The target is PTS sugar transporter subunit IIA from an unclassified Catenovulum, possibly just one domain of it.

Target sequence: MPISISQTIKSKVTNQPTQFKLSVMAPCNAKLQTLESHPLELVQAGILGPGVCFEPLGSQIFSPISGEVVYLPETCHQIRIKHPSGVLIHIEFGINTQTLMAHSFKRYVKANEVVKRGYLLFDYNLPLLNQRLDSTMSFMGIANLTENYQFSAFYHSVKAKQDVAFVIQTKV

Starting binder: MESIEELFKKLDKIFKELEEYVESSKFSGSKINEIANEILDIMDELYVKAKKEGKAENFDKKEYEEILKKLFKKAQK

All structures and changes in binding described here are computed predictions, not measurements.

## Round 1: N33R

May I ask whether N33R, in the binder's second helix, is bad news for binding?

Prediction: Neither good nor bad, so the starting design remains the template. Binder Asn33 hydrogen-bonds to the backbone of target Gly46 and Ile47. Arginine keeps only the Gly46 bond but lies against Ile47 and Gly49. With other contacts both gained and lost, the trade seems even.

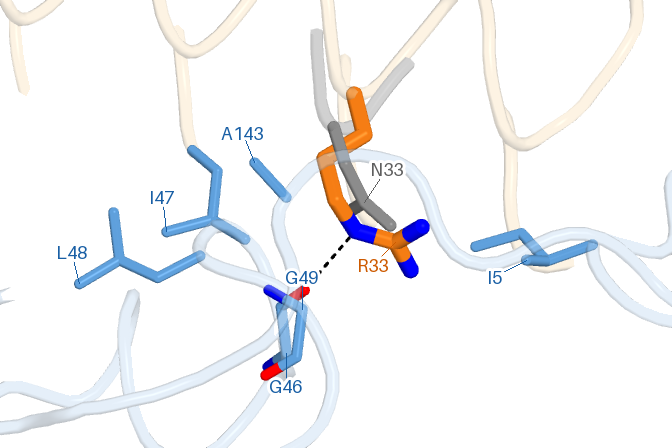
N33R, with the old side chain gray, the new one orange, and target residues including Gly46, Ile47 and Gly49 blue. Dashes in these pictures mark polar contacts in a single prediction; the text goes by what most predictions agree on, which may be fewer bonds.

## Round 2: D44N

We need a binder at least as good as the template. Does D44N clear that bar?

Prediction: Yes, and surpasses it, becoming the new template. In helix 2, asparagine still rests against target His77, but the hydrogen bond moves from His77 to Thr75. A neutral amide can both donate and accept hydrogen bonds, and probably costs less to bury than aspartate's charge.

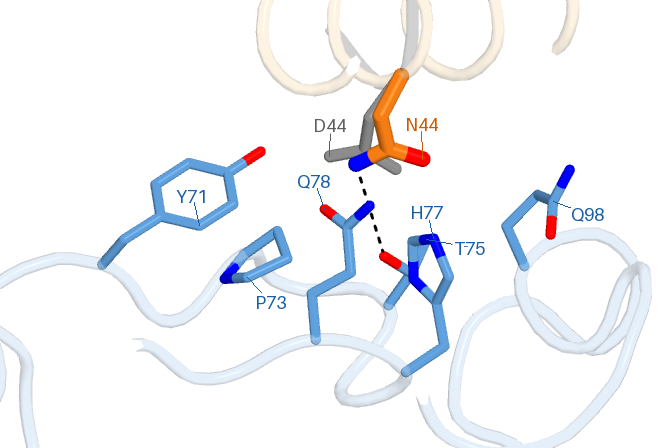
D44N near target Thr75 and His77.

## Round 3: S30E

Assume S30E is introduced. Is binding expected to drop?

Prediction: Yes, sharply, and the template stays. Binder Ser30, in helix 2, nestles against target Asn144, Leu145 and Thr146. With glutamate, no reliable bound arrangement emerges. A longer, charged side chain may fit this spot poorly.

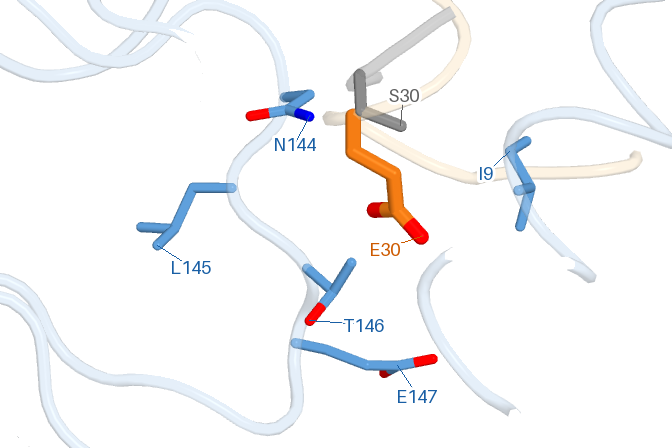
S30E near target Asn144, Leu145 and Thr146.

## Round 4: N33F

Is N33F bad news for binding?

Prediction: Yes, very bad, and it is discarded. Binder Asn33 bonds to the backbone of target Gly46 and Ile47 and touches Leu48 and Gly49. The variant's placement is uncertain, but a phenyl ring cannot donate those hydrogen bonds, as asparagine and arginine can, which may explain the loss.

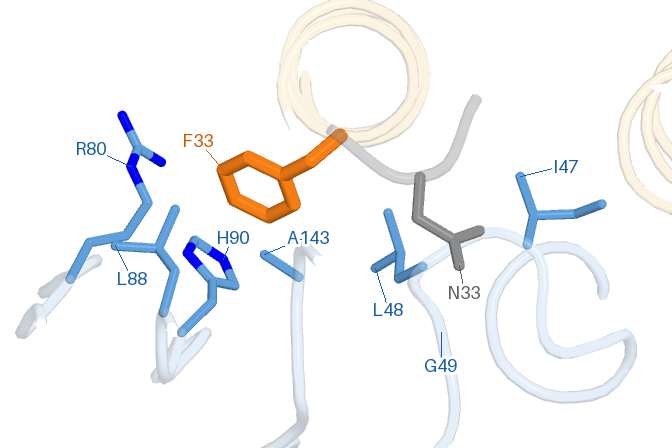
N33F near target Ile47, Leu48 and Gly49.

## Round 5: K69F

Does K69F at least match the template?

Prediction: Yes, it binds better and is carried forward. In helix 3, binder Lys69 touches target Glu41 and Ile47, forming a salt bridge with the glutamate. Phenylalanine gives up the bridge, keeps both neighbours and adds Ala45. Covering this partly nonpolar patch seems worth more here than the charge pair.

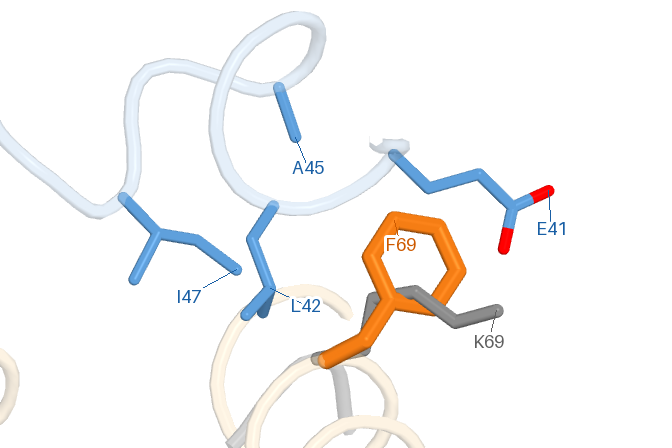
K69F near target Glu41, Ala45 and Ile47.

## Round 6: S30E

Suppose S30E goes into the template that now carries Phe69. Should binding drop?

Prediction: Yes, it drops, so serine stays. Binder Ser30 touches target Asn144 and Thr146, while glutamate reaches only Asn144. Binder Asn33 also loses touch with target Leu48 and Gly49, suggesting that the larger residue loosens this end of the helix.

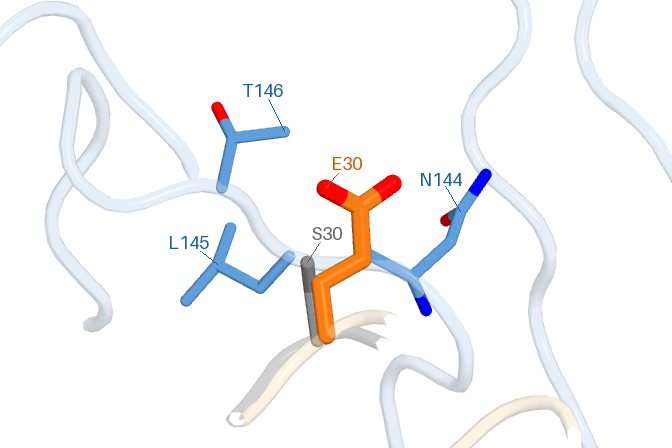
S30E near target Asn144 and Thr146.

## Round 7: L68E

Would you call L68E bad news for binding?

Prediction: Yes, the loss is large, and leucine is kept. From helix 3, binder Leu68 presses against target Leu42 and Ile47. The variant cannot be placed with confidence, plausibly because a charge between two oily side chains gives up water and finds no partner.

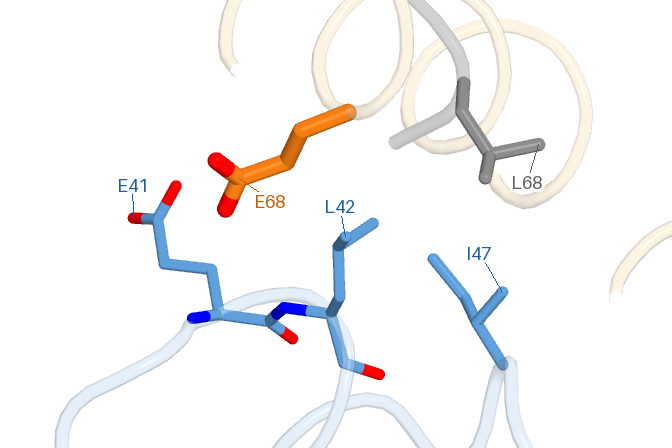
L68E laid onto the template's pose, near target Leu42 and Ile47.

## Round 8: V48G

The bar is still the template. Does V48G clear it?

Prediction: No, it falls far short and is dropped. Binder Val48 sits against target Glu74 and Met101, whereas the glycine variant has no dependable bound structure. Glycine removes the side chain and tends to destabilize helices, so both the packing and helix 2 itself may suffer.

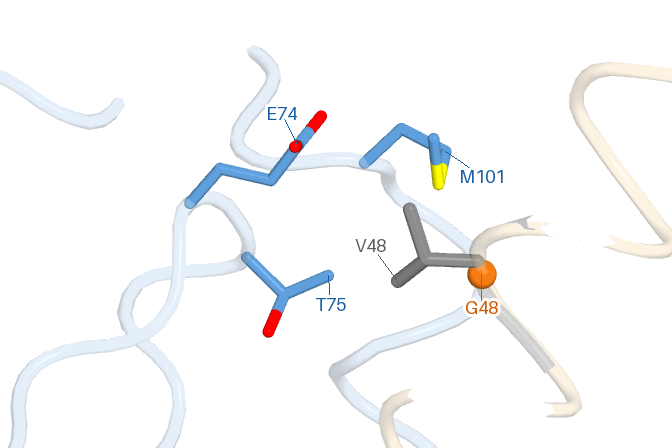
V48G laid onto the template's pose, near target Glu74 and Met101.

## Round 9: N33D+N44S+E65D

Assume N33D+N44S+E65D is introduced. Is binding expected to fall?

Prediction: Yes, steeply, and none of the changes is kept. In the template, binder Asn33 bonds to the backbone of target Gly46 and Ile47, binder Asn44 bonds to target Thr75, and binder Glu65 touches target Leu42. The variant yields no trustworthy complex. Aspartate at 33 cannot donate hydrogen bonds and the other two side chains get shorter, but no single change can be blamed.

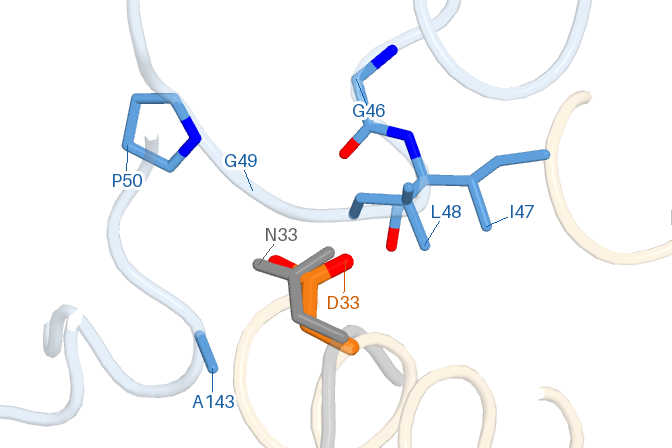
N33D laid onto the template's pose, near target Gly46 and Ile47.

## Round 10: N37Y

Might N37Y be bad news for binding?

Prediction: No, it is good news, and gives the new template. Binder Asn37, in helix 2, touches and hydrogen-bonds to target Arg80. Tyrosine instead bonds to the backbone of Leu48 and lies against Leu48, Arg80, His90 and Ala143. A broad ring with a polar tip seems to suit this mixed surface. Binder Asn44 also gains bonds to target Tyr71, His77 and Gln78.

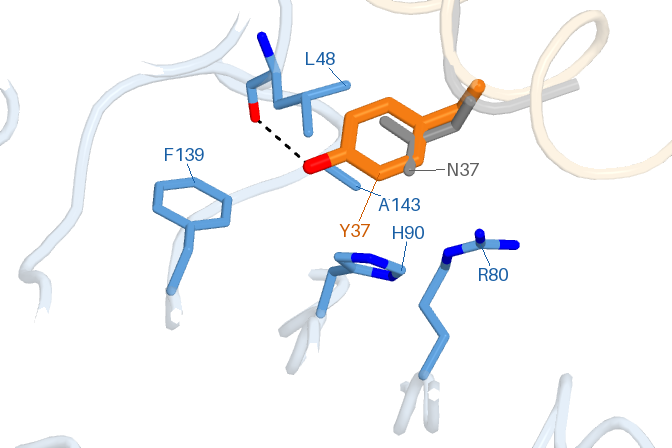
N37Y near target Leu48, Arg80, His90 and Ala143.

## Round 11: K51E

We want nothing weaker than the template. Does K51E qualify?

Prediction: Yes, it roughly matches the template but does not replace it. At this helix 2 position, lysine and glutamate both lean on target Met101. The contact probably uses the side chain's carbon stem, so the sign of the charge matters little.

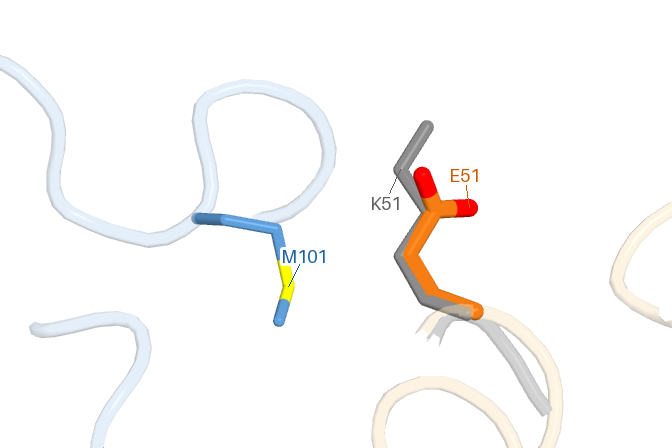
K51E near target Met101.

## Round 12: F69K

Suppose F69K restores the original lysine. Should binding drop?

Prediction: Yes, it drops, and the template keeps Phe69. Lysine regains the salt bridge with target Glu41 but lacks the ring's contacts with Ala45 and Ile47. As in round 5, nonpolar coverage appears more valuable in this pose.

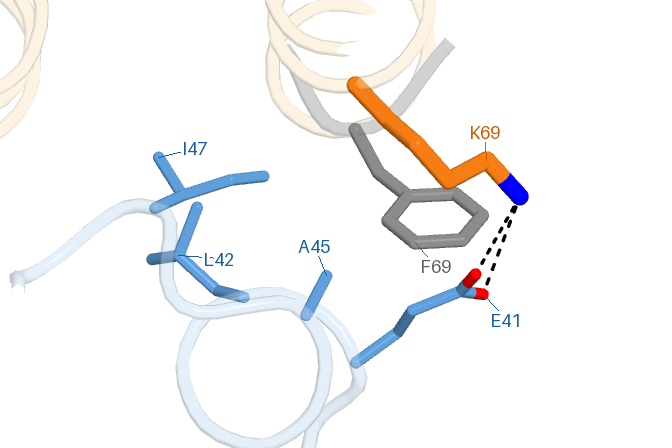
F69K near target Glu41, Ala45 and Ile47.

## Round 13: K52R

Is K52R bad news for binding?

Prediction: Neither good nor bad, so lysine stays. Either positive side chain reaches from helix 2 to form a salt bridge with target Glu74. Arginine also touches Met101, apparently to little effect.

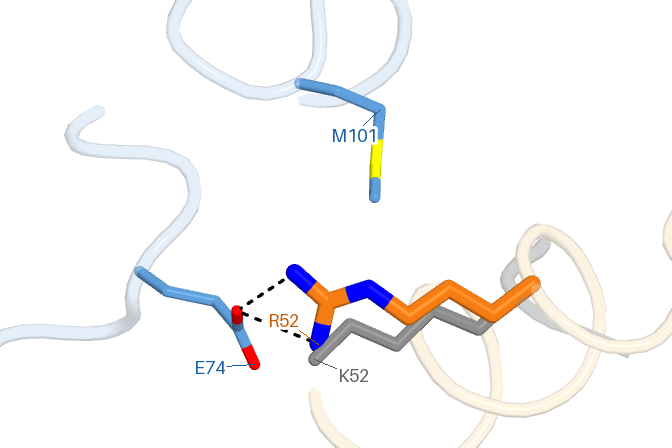
K52R near target Glu74 and Met101.

## Round 14: S30E+Y47L+K52R

Can S30E+Y47L+K52R equal the template?

Prediction: No, it falls short and is set aside. Binder Ser30 only grazes target Leu145, while glutamate touches Thr146 and bonds to the Glu147 backbone. Binder Tyr47 spans target Gln98 and Thr99, while leucine retains only Gln98. Binder Arg52 keeps the bridge to target Glu74. Since K52R alone is neutral and S30E has hurt before, suspicion falls on S30E and possibly Y47L, though their shares cannot be separated.

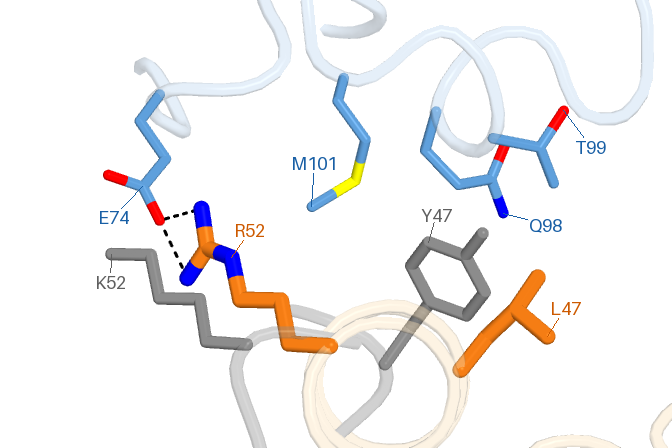
Y47L and K52R near target Glu74, Gln98, Thr99 and Met101.

## Round 15: E65Q

Assume E65Q is introduced. Is binding expected to weaken?

Prediction: Yes, it weakens, and glutamate stays. Binder Glu65, in helix 3, rests on target Leu42, which glutamine only brushes. The two side chains are similar in size, and the contacts do not reveal why the charge should matter.

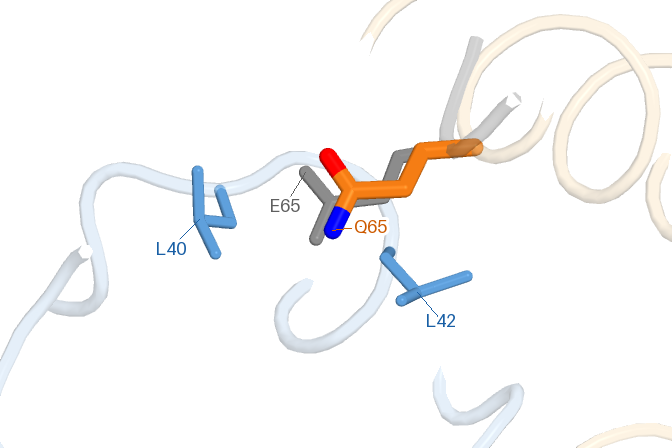
E65Q near target Leu40 and Leu42.

## Round 16: K16A+N33R+F69K

May I ask whether K16A+N33R+F69K is bad news for binding?

Prediction: No, it is good news, and all three changes enter the template. Binder position 16, in helix 1, makes no lasting target contact as lysine or alanine. Binder Arg33 keeps the backbone bonds to target Gly46 and Ile47 and adds packing against Leu48, Gly49 and Ala143. Binder Lys69 has no stable partner, giving up the ring's contacts with target Glu41, Ala45 and Ile47.

The binder also shifts, bringing its Tyr47 and Val48 onto target Met101. Tried alone in earlier templates, N33R is neutral and F69K harmful, so the gain may depend on the combination and its new pose. No one change can take the credit.

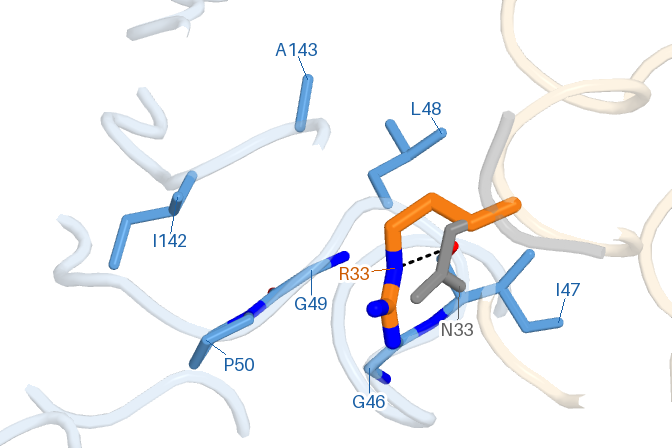
N33R near target Gly46, Ile47, Leu48, Gly49 and Ala143.

## Round 17: K51L

We need at least the template's binding. Does K51L deliver it?

Prediction: No, it falls short, and lysine remains. Binder Lys51 lies against target Met101, but leucine meets Thr99 instead. The pose moves, separating binder Tyr47 from target Met101 and breaking binder Asn44's bond to target Tyr71. A branched, nonpolar residue may fit here less well than flexible lysine or glutamate.

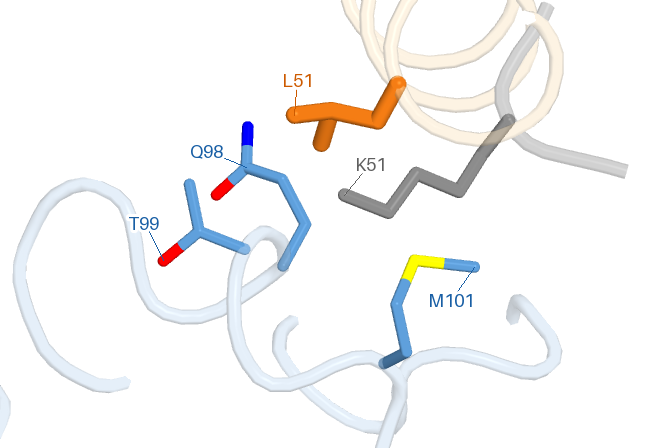
K51L near target Gln98, Thr99 and Met101.

## What this target wants

The best design comes from round 16 and carries K16A+N33R+N37Y+D44N, with position 69 back to lysine. It is predicted to bind far better than the start, with a confidently modelled interface.

Final binder: MESIEELFKKLDKIFAELEEYVESSKFSGSKIREIAYEILDIMNELYVKAKKEGKAENFDKKEYEEILKKLFKKAQK

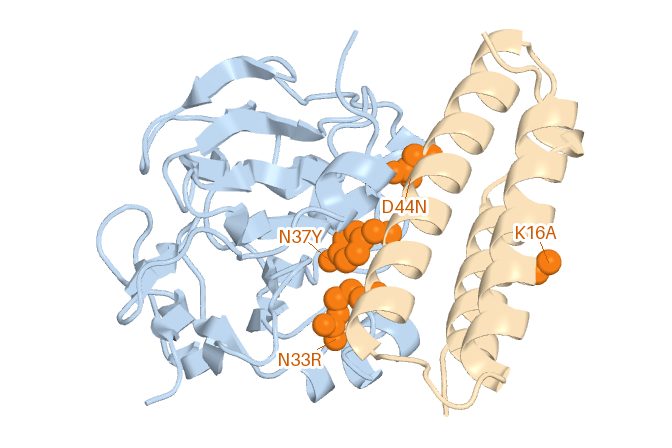
The final complex, with the target pale blue, the binder pale orange, and side chains that differ from the start as orange spheres.

Along binder helix 2, the predictions favor a hydrogen-bond donor at 33, arginine or asparagine, facing the backbone of target Gly46 and Ile47. They favor tyrosine at 37 against target Leu48, Arg80 and His90, and neutral asparagine at 44 among target Tyr71, His77 and Gln78. Binder Tyr47, Val48 and Lys51 cover target Met101. Binder Asp41, never varied, pairs with target Arg80, and either lysine or arginine at 52 pairs with target Glu74.

Along helix 3, the predictions favor nonpolar side chains. Binder Leu68, Leu71, Phe72 and Ala75 cover target Leu40, Leu42, Ala45 and Ile47, though only Leu68 is tested. Phenylalanine at 69 helps in the earlier pose, but the best design does without it.

The predictions argue against glutamate at binder positions 30 and 68, phenylalanine at 33, glycine at 48, leucine at 51 and glutamine at 65. They also suggest judging each change in context, since one that hurts alone can belong to a better combination.